# Designing a nanobody against a mycobacterial enoyl-CoA hydratase/isomerase

The target is an enoyl-CoA hydratase/isomerase family protein from Mycobacterium sp.

Target sequence: MNSAEPKVRFTRDGPLGTVTLASPPLNLIGQQLISDLLAALGQVEAAEGLRALVLRGEGKVFSAGADVALFAGMTAHQLRPLIGSFLDLGHRIERLPYPTLAAVHGTCMAGGFELALFCDLIWAAEGTMLGLPETRLGIVPLAGGIERIATRAGLSRAREVALGAELHTAEEFAAWGVIARVLAADELHSAAVEFASRLAAGPTRAFAVVKELTRAYTAGGVAGADALLADAAVGLFDTEDARGGISSFLTSGPGHATFAGR

Starting nanobody, numbered sequentially along the chain: QVQLVETGGGLVQAGGSLRLSCAASGNNFFTLEFGWYRQAPGKQRELVAAIDSFGKTKYADSVQGRFTISRDNAKNAVYLQMNSLTPEDTAVYFCNAEVIDYDEFPKLKDYWGQGTQVTVSS

Co-folded model of the target and the binder:
Amino acid sequence: MNSAEPKVRFTRDGPLGTVTLASPPLNLIGQQLISDLLAALGQVEAAEGLRALVLRGEGKVFSAGADVALFAGMTAHQLRPLIGSFLDLGHRIERLPYPTLAAVHGTCMAGGFELALFCDLIWAAEGTMLGLPETRLGIVPLAGGIERIATRAGLSRAREVALGAELHTAEEFAAWGVIARVLAADELHSAAVEFASRLAAGPTRAFAVVKELTRAYTAGGVAGADALLADAAVGLFDTEDARGGISSFLTSGPGHATFAGR
Amino acid sequence: QVQLVETGGGLVQAGGSLRLSCAASGNNFFTLEFGWYRQAPGKQRELVAAIDSFGKTKYADSVQGRFTISRDNAKNAVYLQMNSLTPEDTAVYFCNAEVIDYDEFPKLKDYWGQGTQVTVSS
Repeated sequence: MNSAEPKVRFTRDGPLGTVTLASPPLNLIGQQLISDLLAALGQVEAAEGLRALVLRGEGKVFSAGADVALFAGMTAHQLRPLIGSFLDLGHRIERLPYPTLAAVHGTCMAGGFELALFCDLIWAAEGTMLGLPETRLGIVPLAGGIERIATRAGLSRAREVALGAELHTAEEFAAWGVIARVLAADELHSAAVEFASRLAAGPTRAFAVVKELTRAYTAGGVAGADALLADAAVGLFDTEDARGGISSFLTSGPGHATFAGR
Repeated sequence: QVQLVETGGGLVQAGGSLRLSCAASGNNFFTLEFGWYRQAPGKQRELVAAIDSFGKTKYADSVQGRFTISRDNAKNAVYLQMNSLTPEDTAVYFCNAEVIDYDEFPKLKDYWGQGTQVTVSS
């Protein structure tokens, strides 16, 4: 049991959770950070009343990527469960029933970029460099980053990023649709918290349906998402938030609803 | 794989000003911090000013208020504006960059320029 200095911290302010990578100087994803990240995600999943999550890094960078020592001497027997655990982690983040926002700065590389790609939205500080350089080692991204770029920016761009194995700017990734916003470095954290707090005060059940429909779109296109729409949406009309939102609009016009996340 | 090239040194009268420039070139790196250092004859190299990727600066006491460091991320460049120069500022000035270099998969490295001479005459 290691309780002295975890490399990943979970904190919360009411309905807003924050997961912070805290392994200076580079927030390298090694064995201890992975263990602490899994523990933090367990805390997130067990926390009642969360309605939004921010993922960020402490220090000068978000994450420079995997600790290369993690792979040294690793056999196929050892590697397969490691890859499986990373994909499981990603699926657990993606299926959280509320919005998730990765706020990345400095550098966001390799496994660090893949971690950010598990979030619904990525915001970046100006001048942040991102990439998937794993083919420089003769391997590929091991946590599904290629396909997560492809779903956001298209197949050609995903191939350029992975095959070229070069860094690109946050501004380029924003132009390609991978990053939703680019902000000044000294404003990124406060802006991310402000936005996530607004989402945490929003209609959480409706946001979960948005995530479900967009996930279904990714898997099966418009037809796949439409096939789920009625079932995914019908339950919303029995929620406190939908009833309250409709009632507020009918009595007071737009902009007056408050939401409890139920 | 990162190269630093300083420019802007020279001879100047006491009380004058100079602006040093340093451009970092290369592929697949991110500069965490730029620094200007100087080495006067018979002395050890000393930090003059530094600026991190957030724009946060620090200065040696001897130059505080007279020198200003700035950076231009689009040009991968750092600048040192030196005002109110005195003969004690005479030195070779070196550009330093602390980077994450991705050519050898993320490794923290320091790179140095060759230096530029600043001479302040009385």

All structures and binding effects described here are computed, not measured.

## The binder loops facing target K60 and G106

What happens when the starting binder receives S53->T in CDR2 and D103->R in CDR3?

Result: Predicted affinity is far lower, and the start remains the current lead. S53 only grazes target K60, while D103 forms a salt bridge with target R136. Arginine reverses that charge, but the mutant has no reliable pose to show which change matters.

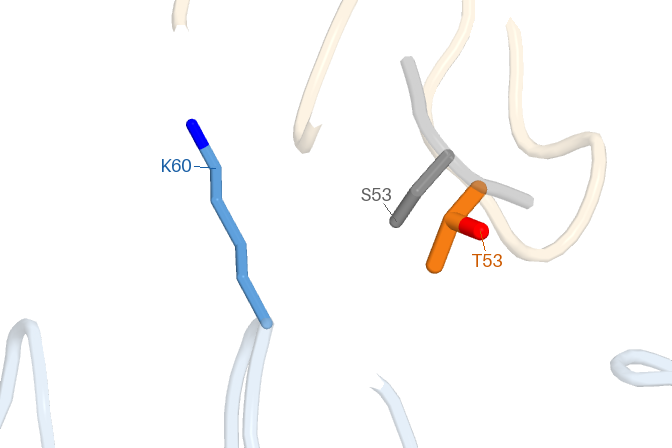
S53->T beside target K60, with the old side chain gray, the new one orange and target residues blue. Dashes in these pictures mark polar contacts in a single prediction; the discussion ignores those that don't recur across predictions.

What if L32->I in CDR1 joins S53->T and D103->R?

Result: This design ranks worse than the current lead. L32 lightly touches target K60 and V61, and its replacement cannot be placed with confidence. The smaller setback hints that isoleucine helps, though both poses are uncertain.

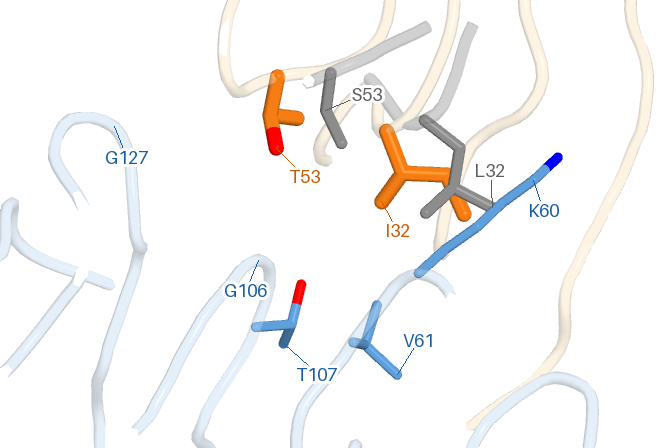
L32->I and S53->T near target K60, V61 and G106.

How does the binder respond to F30->N in CDR1 and F54->L in CDR2?

Result: Computed binding goes up, making this the current lead. N30 keeps the phenylalanine's contact with target M129, and its amide hydrogen-bonds to the backbone of target G106. L54 still rests on target H105, trades A185 for H189, and makes a backbone-to-backbone hydrogen bond with D186.

Binder E33 and S53 gain polar bonds to target K60, while binder N28 loses its bond to target L167. Smaller side chains may let the loops settle closer, but neither mutation is tested alone.

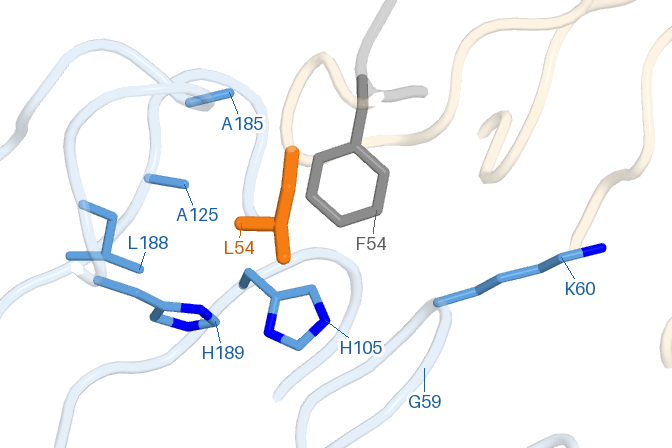
F54->L among target H105, A185 and H189.

What do the charge changes S53->E and D103->R do to the current lead?

Result: Predicted binding is much weaker, with no dependable pose. S53 hydrogen-bonds to the backbone of target K60, and D103 pairs with target R136. Glutamate could attract a lysine, yet it may be too long to replace a serine bound to the main chain.

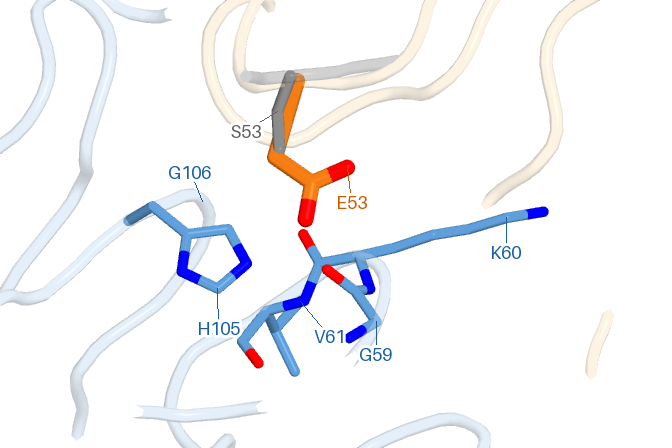
S53->E laid onto the earlier design's pose, near target K60, V61 and H105.

What about N28->H and L32->I in CDR1, together with D103->R?

Result: The combination is predicted to improve binding and becomes the current lead. H28 has no steady contact, and I32 sits against target K60 and V61 as leucine did. R103 gives up the salt bridge and only brushes target R136. Binder I100 regains target T107 as binder Y102 loses it.

These contacts do not explain the gain. They do belong to a design that tolerates R103, and the earlier setbacks with it all changed S53 too.

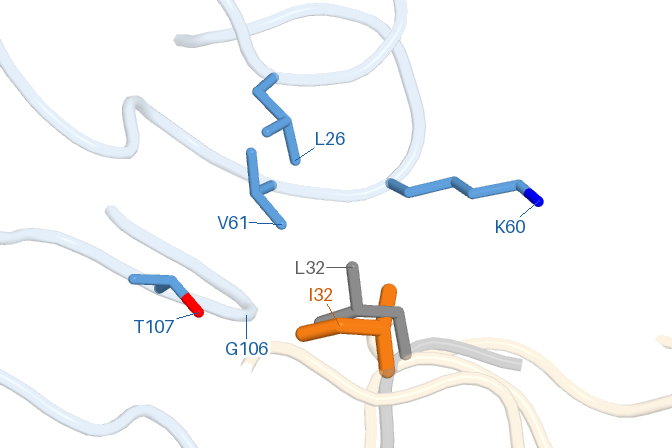
L32->I beside target K60, V61 and G106.

Each of N30->Q and S53->T adds one carbon; how does the pair fare?

Result: Predicted affinity is lower. Q30 keeps the asparagine's hydrogen bonds to target G106 and T107 and adds one to the G127 backbone. T53 keeps its bond to target K60 and also touches G106. The extra contacts bring no benefit, perhaps because the larger groups strain a close fit.

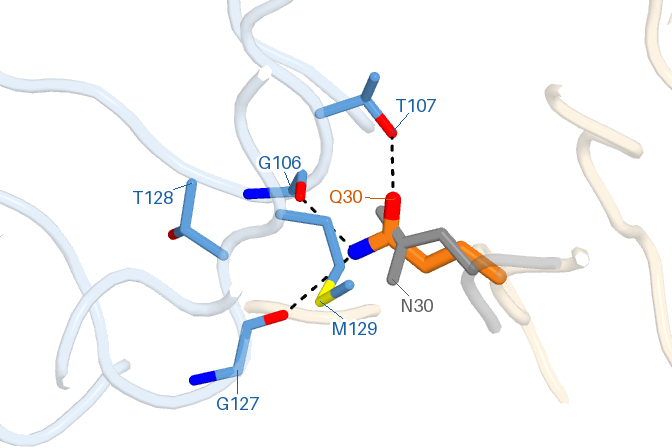
N30->Q near target G106, T107 and G127.

## The CDR3 tip and the contacts around CDR2

What follows from R103->Q and F105->M in CDR3?

Result: Computed binding is essentially unchanged, so the current lead stays. Neutral Q103 hydrogen-bonds to target R136, which arginine scarcely reached. M105 keeps target V68 but loses the ring's contact with L137. A polar gain may offset a hydrophobic loss.

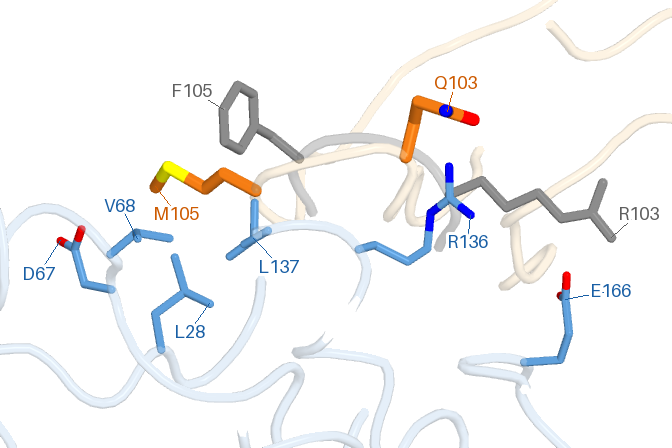
F105->M and R103->Q near target V68, R136 and L137.

How do S53->W in CDR2 and E98->D in CDR3 affect the design?

Result: It ranks far worse and yields no trustworthy pose. Both original residues hold target K60, S53 by its backbone and E98 by a salt bridge. Tryptophan may be too bulky, aspartate too short, or both.

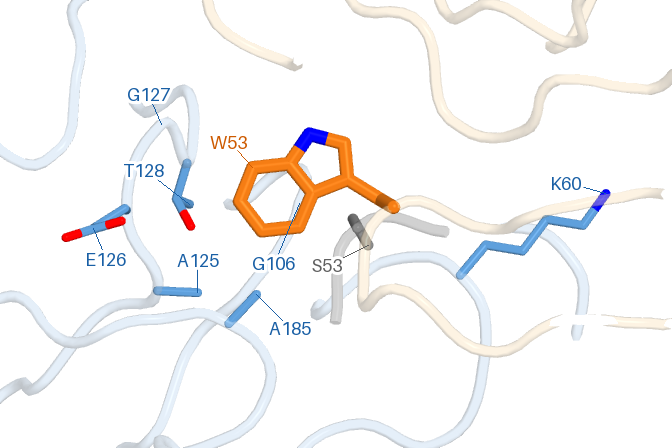
S53->W near target K60, G106 and E126.

What is the effect of N30->D in CDR1 with L54->Y in CDR2?

Result: Computed binding goes down sharply, and the pose is unresolved. N30 bonds to target G106 and T107, but aspartate's side chain cannot donate a hydrogen bond. Tyrosine may also crowd the spot where L54 meets target H105 and H189.

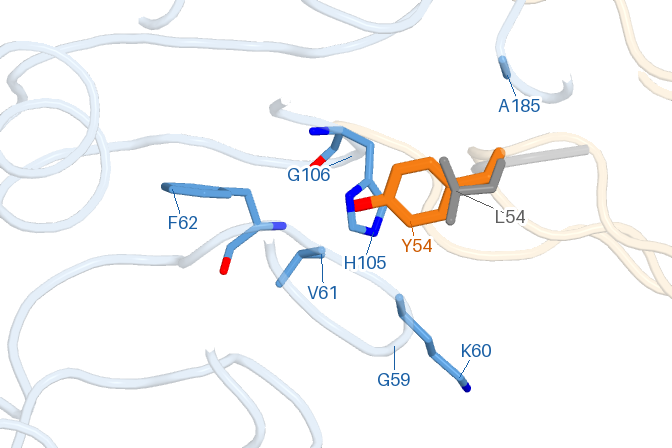
L54->Y laid onto the earlier design's pose, near target H105, G106 and A185.

What comes of combining L54->I with the CDR3 mutations F105->Y and L108->S?

Result: Predicted binding is weaker. I54 keeps target H105 but exchanges H189 for A185. Y105 adds target M109 and P133, while binder P106 loses M109. Small, polar S108 retains target L26 but not P25. Lost hydrophobic contact could outweigh the tyrosine's gains, though no single cause is isolated.

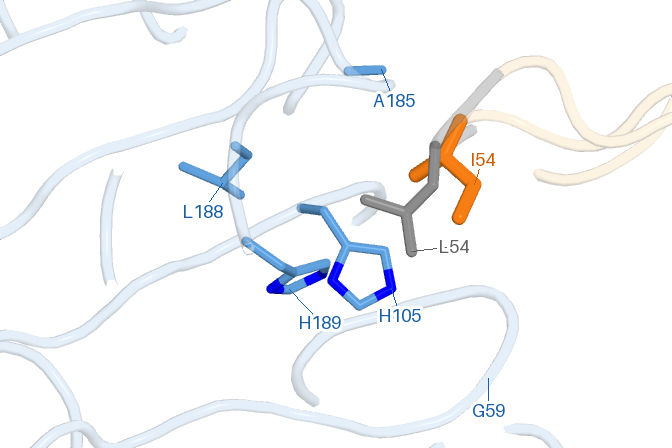
L54->I among target H105, A185 and H189.

## CDR3 along target L26, M129 and E166

How does the binder fare with G55->A in CDR2 and Y102->W in CDR3?

Result: Predicted affinity is higher, and this design becomes the current lead. Like tyrosine, W102 lies against target E166 and L167 and hydrogen-bonds to E166, but it contacts M129 in place of M109. The indole offers a broader surface while keeping a hydrogen-bond donor.

A55 only skims target A185 and D186, and binder framework residue N73 gains a hydrogen bond to target E126. Either mutation could contribute.

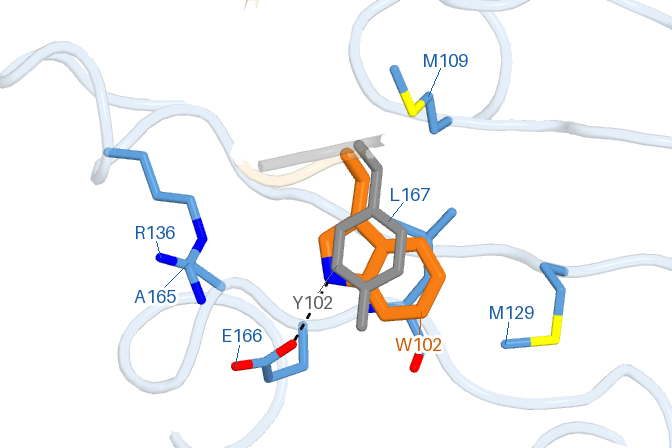
Y102->W beside target M129, E166 and L167.

What does shrinking two CDR3 residues, through I100->V and P106->A, do?

Result: The design ranks about level and is not carried forward. V100 only brushes target L26 and T107, where isoleucine sits snugly. A106 meets target A64 instead of L28 and M109. Binder W102 and F105 pick up target M109 and P133 respectively, which may compensate.

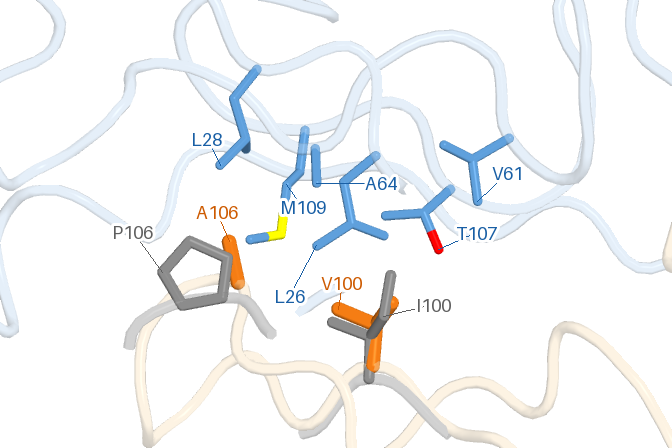
P106->A and I100->V near target L26, L28, A64 and M109.

What if I32->Q in CDR1 accompanies W102->L?

Result: The pair is predicted to impair binding. Q32 gains hydrogen bonds to target T107 but loses contact with K60. L102 keeps target L167 and reaches M109 and R136, yet gives up M129 and the hydrogen bond to E166. Binder R103 also loses the salt bridge it makes with target E166 in the current lead. The new bonds apparently do not repay these losses.

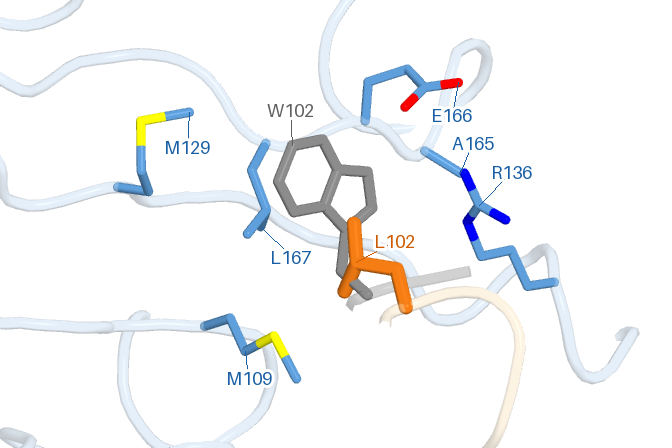
W102->L near target M109, M129, E166 and L167.

How does F34->W in CDR1 work alongside I100->V?

Result: Predicted affinity barely moves, leaving the current lead in place. Neither ring at binder position 34 steadily touches the target. V100 again loosens contact with target L26 and T107 while binder W102 gains target M109, suggesting that CDR3 can absorb the missing carbon.

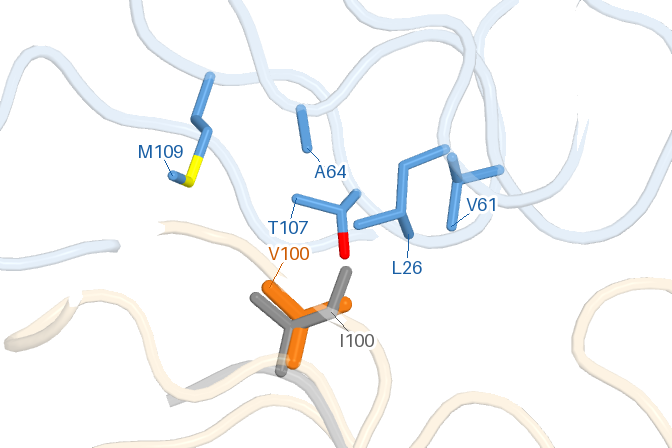
I100->V near target L26, T107 and M109.

## The surface from target G106 to L167

What happens with rings at two binder positions, N30->W and S53->H?

Result: Predicted binding is far weaker, and no convincing pose emerges. Both original side chains hydrogen-bond to target backbone, at G106 and K60 respectively. Rings probably cannot reproduce those close approaches, although the start does accommodate F30.

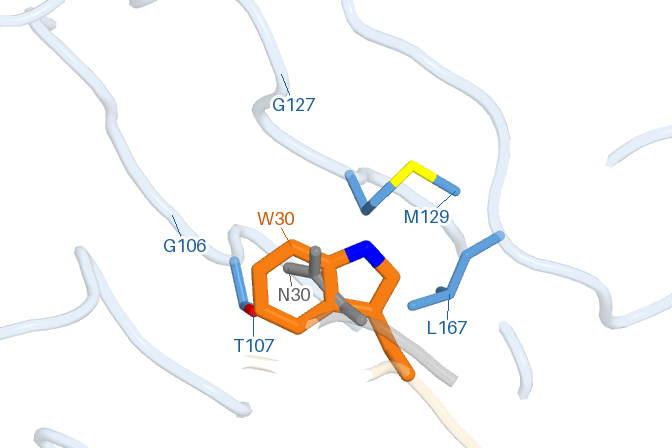
N30->W near target G106, T107 and M129.

How does phenylalanine perform in L54->F and W102->F?

Result: Computed binding goes down steeply. F54 still touches target H105 and H189, but the backbone bond to D186 disappears. F102, with no side-chain donor, keeps only target L167, losing M129 and E166. Binder N73 also lets go of target E126, so the loss appears spread across the interface.

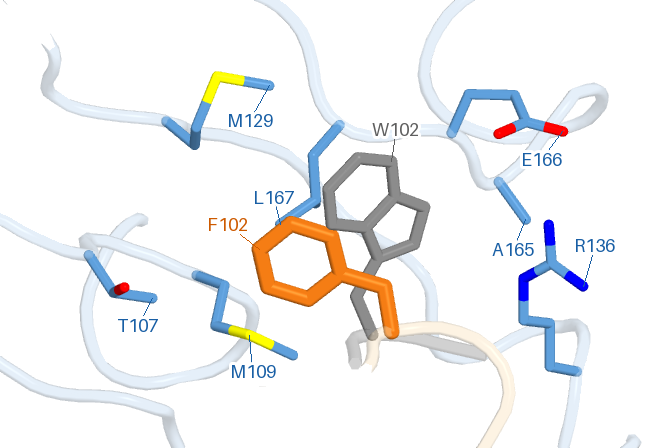
W102->F near target M129, E166 and L167.

What does restoring two starting residues, with I32->L and W102->Y, do?

Result: The design ranks worse. L32 keeps target K60 and V61 but loses G106. Y102 hydrogen-bonds to target E166 and the L167 backbone, but shifts from M129 to M109 and P133. Binder H28 gains hydrogen bonds while binder N73 loses its bond to target E126. The pattern suggests that shape matters more here than added polar bonds.

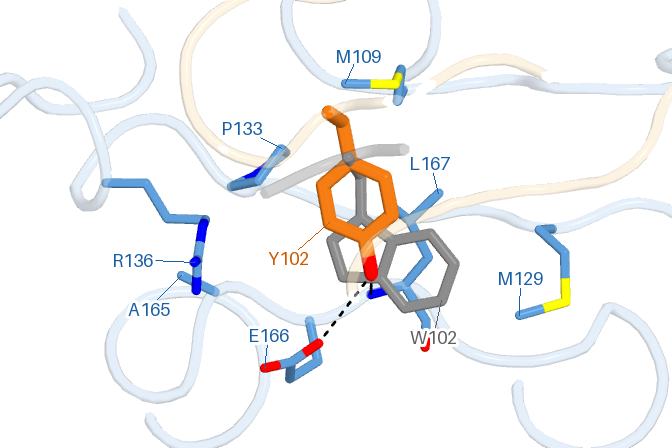
W102->Y near target M109, M129, E166 and L167.

## The whole interface

The best design carries N28->H, F30->N, L32->I, F54->L, G55->A, Y102->W and D103->R. It ranks far better than the start, and its interface is predicted with confidence.

Final sequence: QVQLVETGGGLVQAGGSLRLSCAASGNHFNTIEFGWYRQAPGKQRELVAAIDSLAKTKYADSVQGRFTISRDNAKNAVYLQMNSLTPEDTAVYFCNAEVIDWREFPKLKDYWGQGTQVTVSS

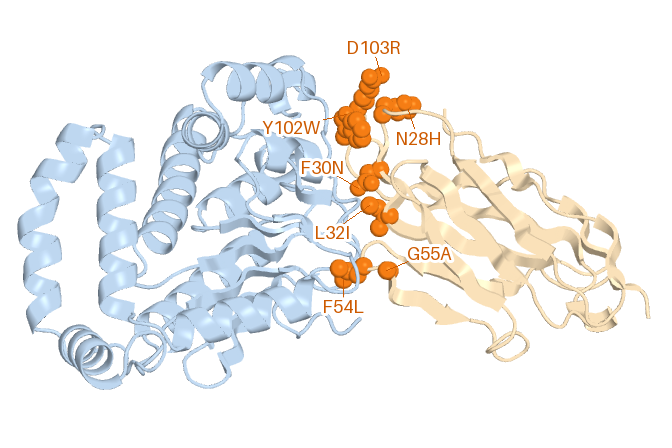
The final complex, with the target pale blue, the binder pale orange and side chains that differ from the start as orange spheres.

The predictions favor compact polar binder residues against the target's backbone: N30 at G106 and S53 at K60. Acidic binder residues E33 and E98 pair with the charge of target K60, and framework N73 bonds to target E126.

They also favor aliphatic side chains close by, with binder I32 on target K60, V61 and G106, and binder L54 on target H105 and H189. In CDR3, binder W102 supplies a broad ring with a donor for target M129, E166 and L167. Binder I100, F105 and L108 cover hydrophobic target residues L26, V68 and P25. Binder positions 34, 100, 103, 105 and 106 appear to allow some variation.

The predictions argue against enlarging S53, adding bulk or charge at N30, placing a ring at 54, or shrinking W102. These cautions come from combined mutations, so the share of each position remains an inference.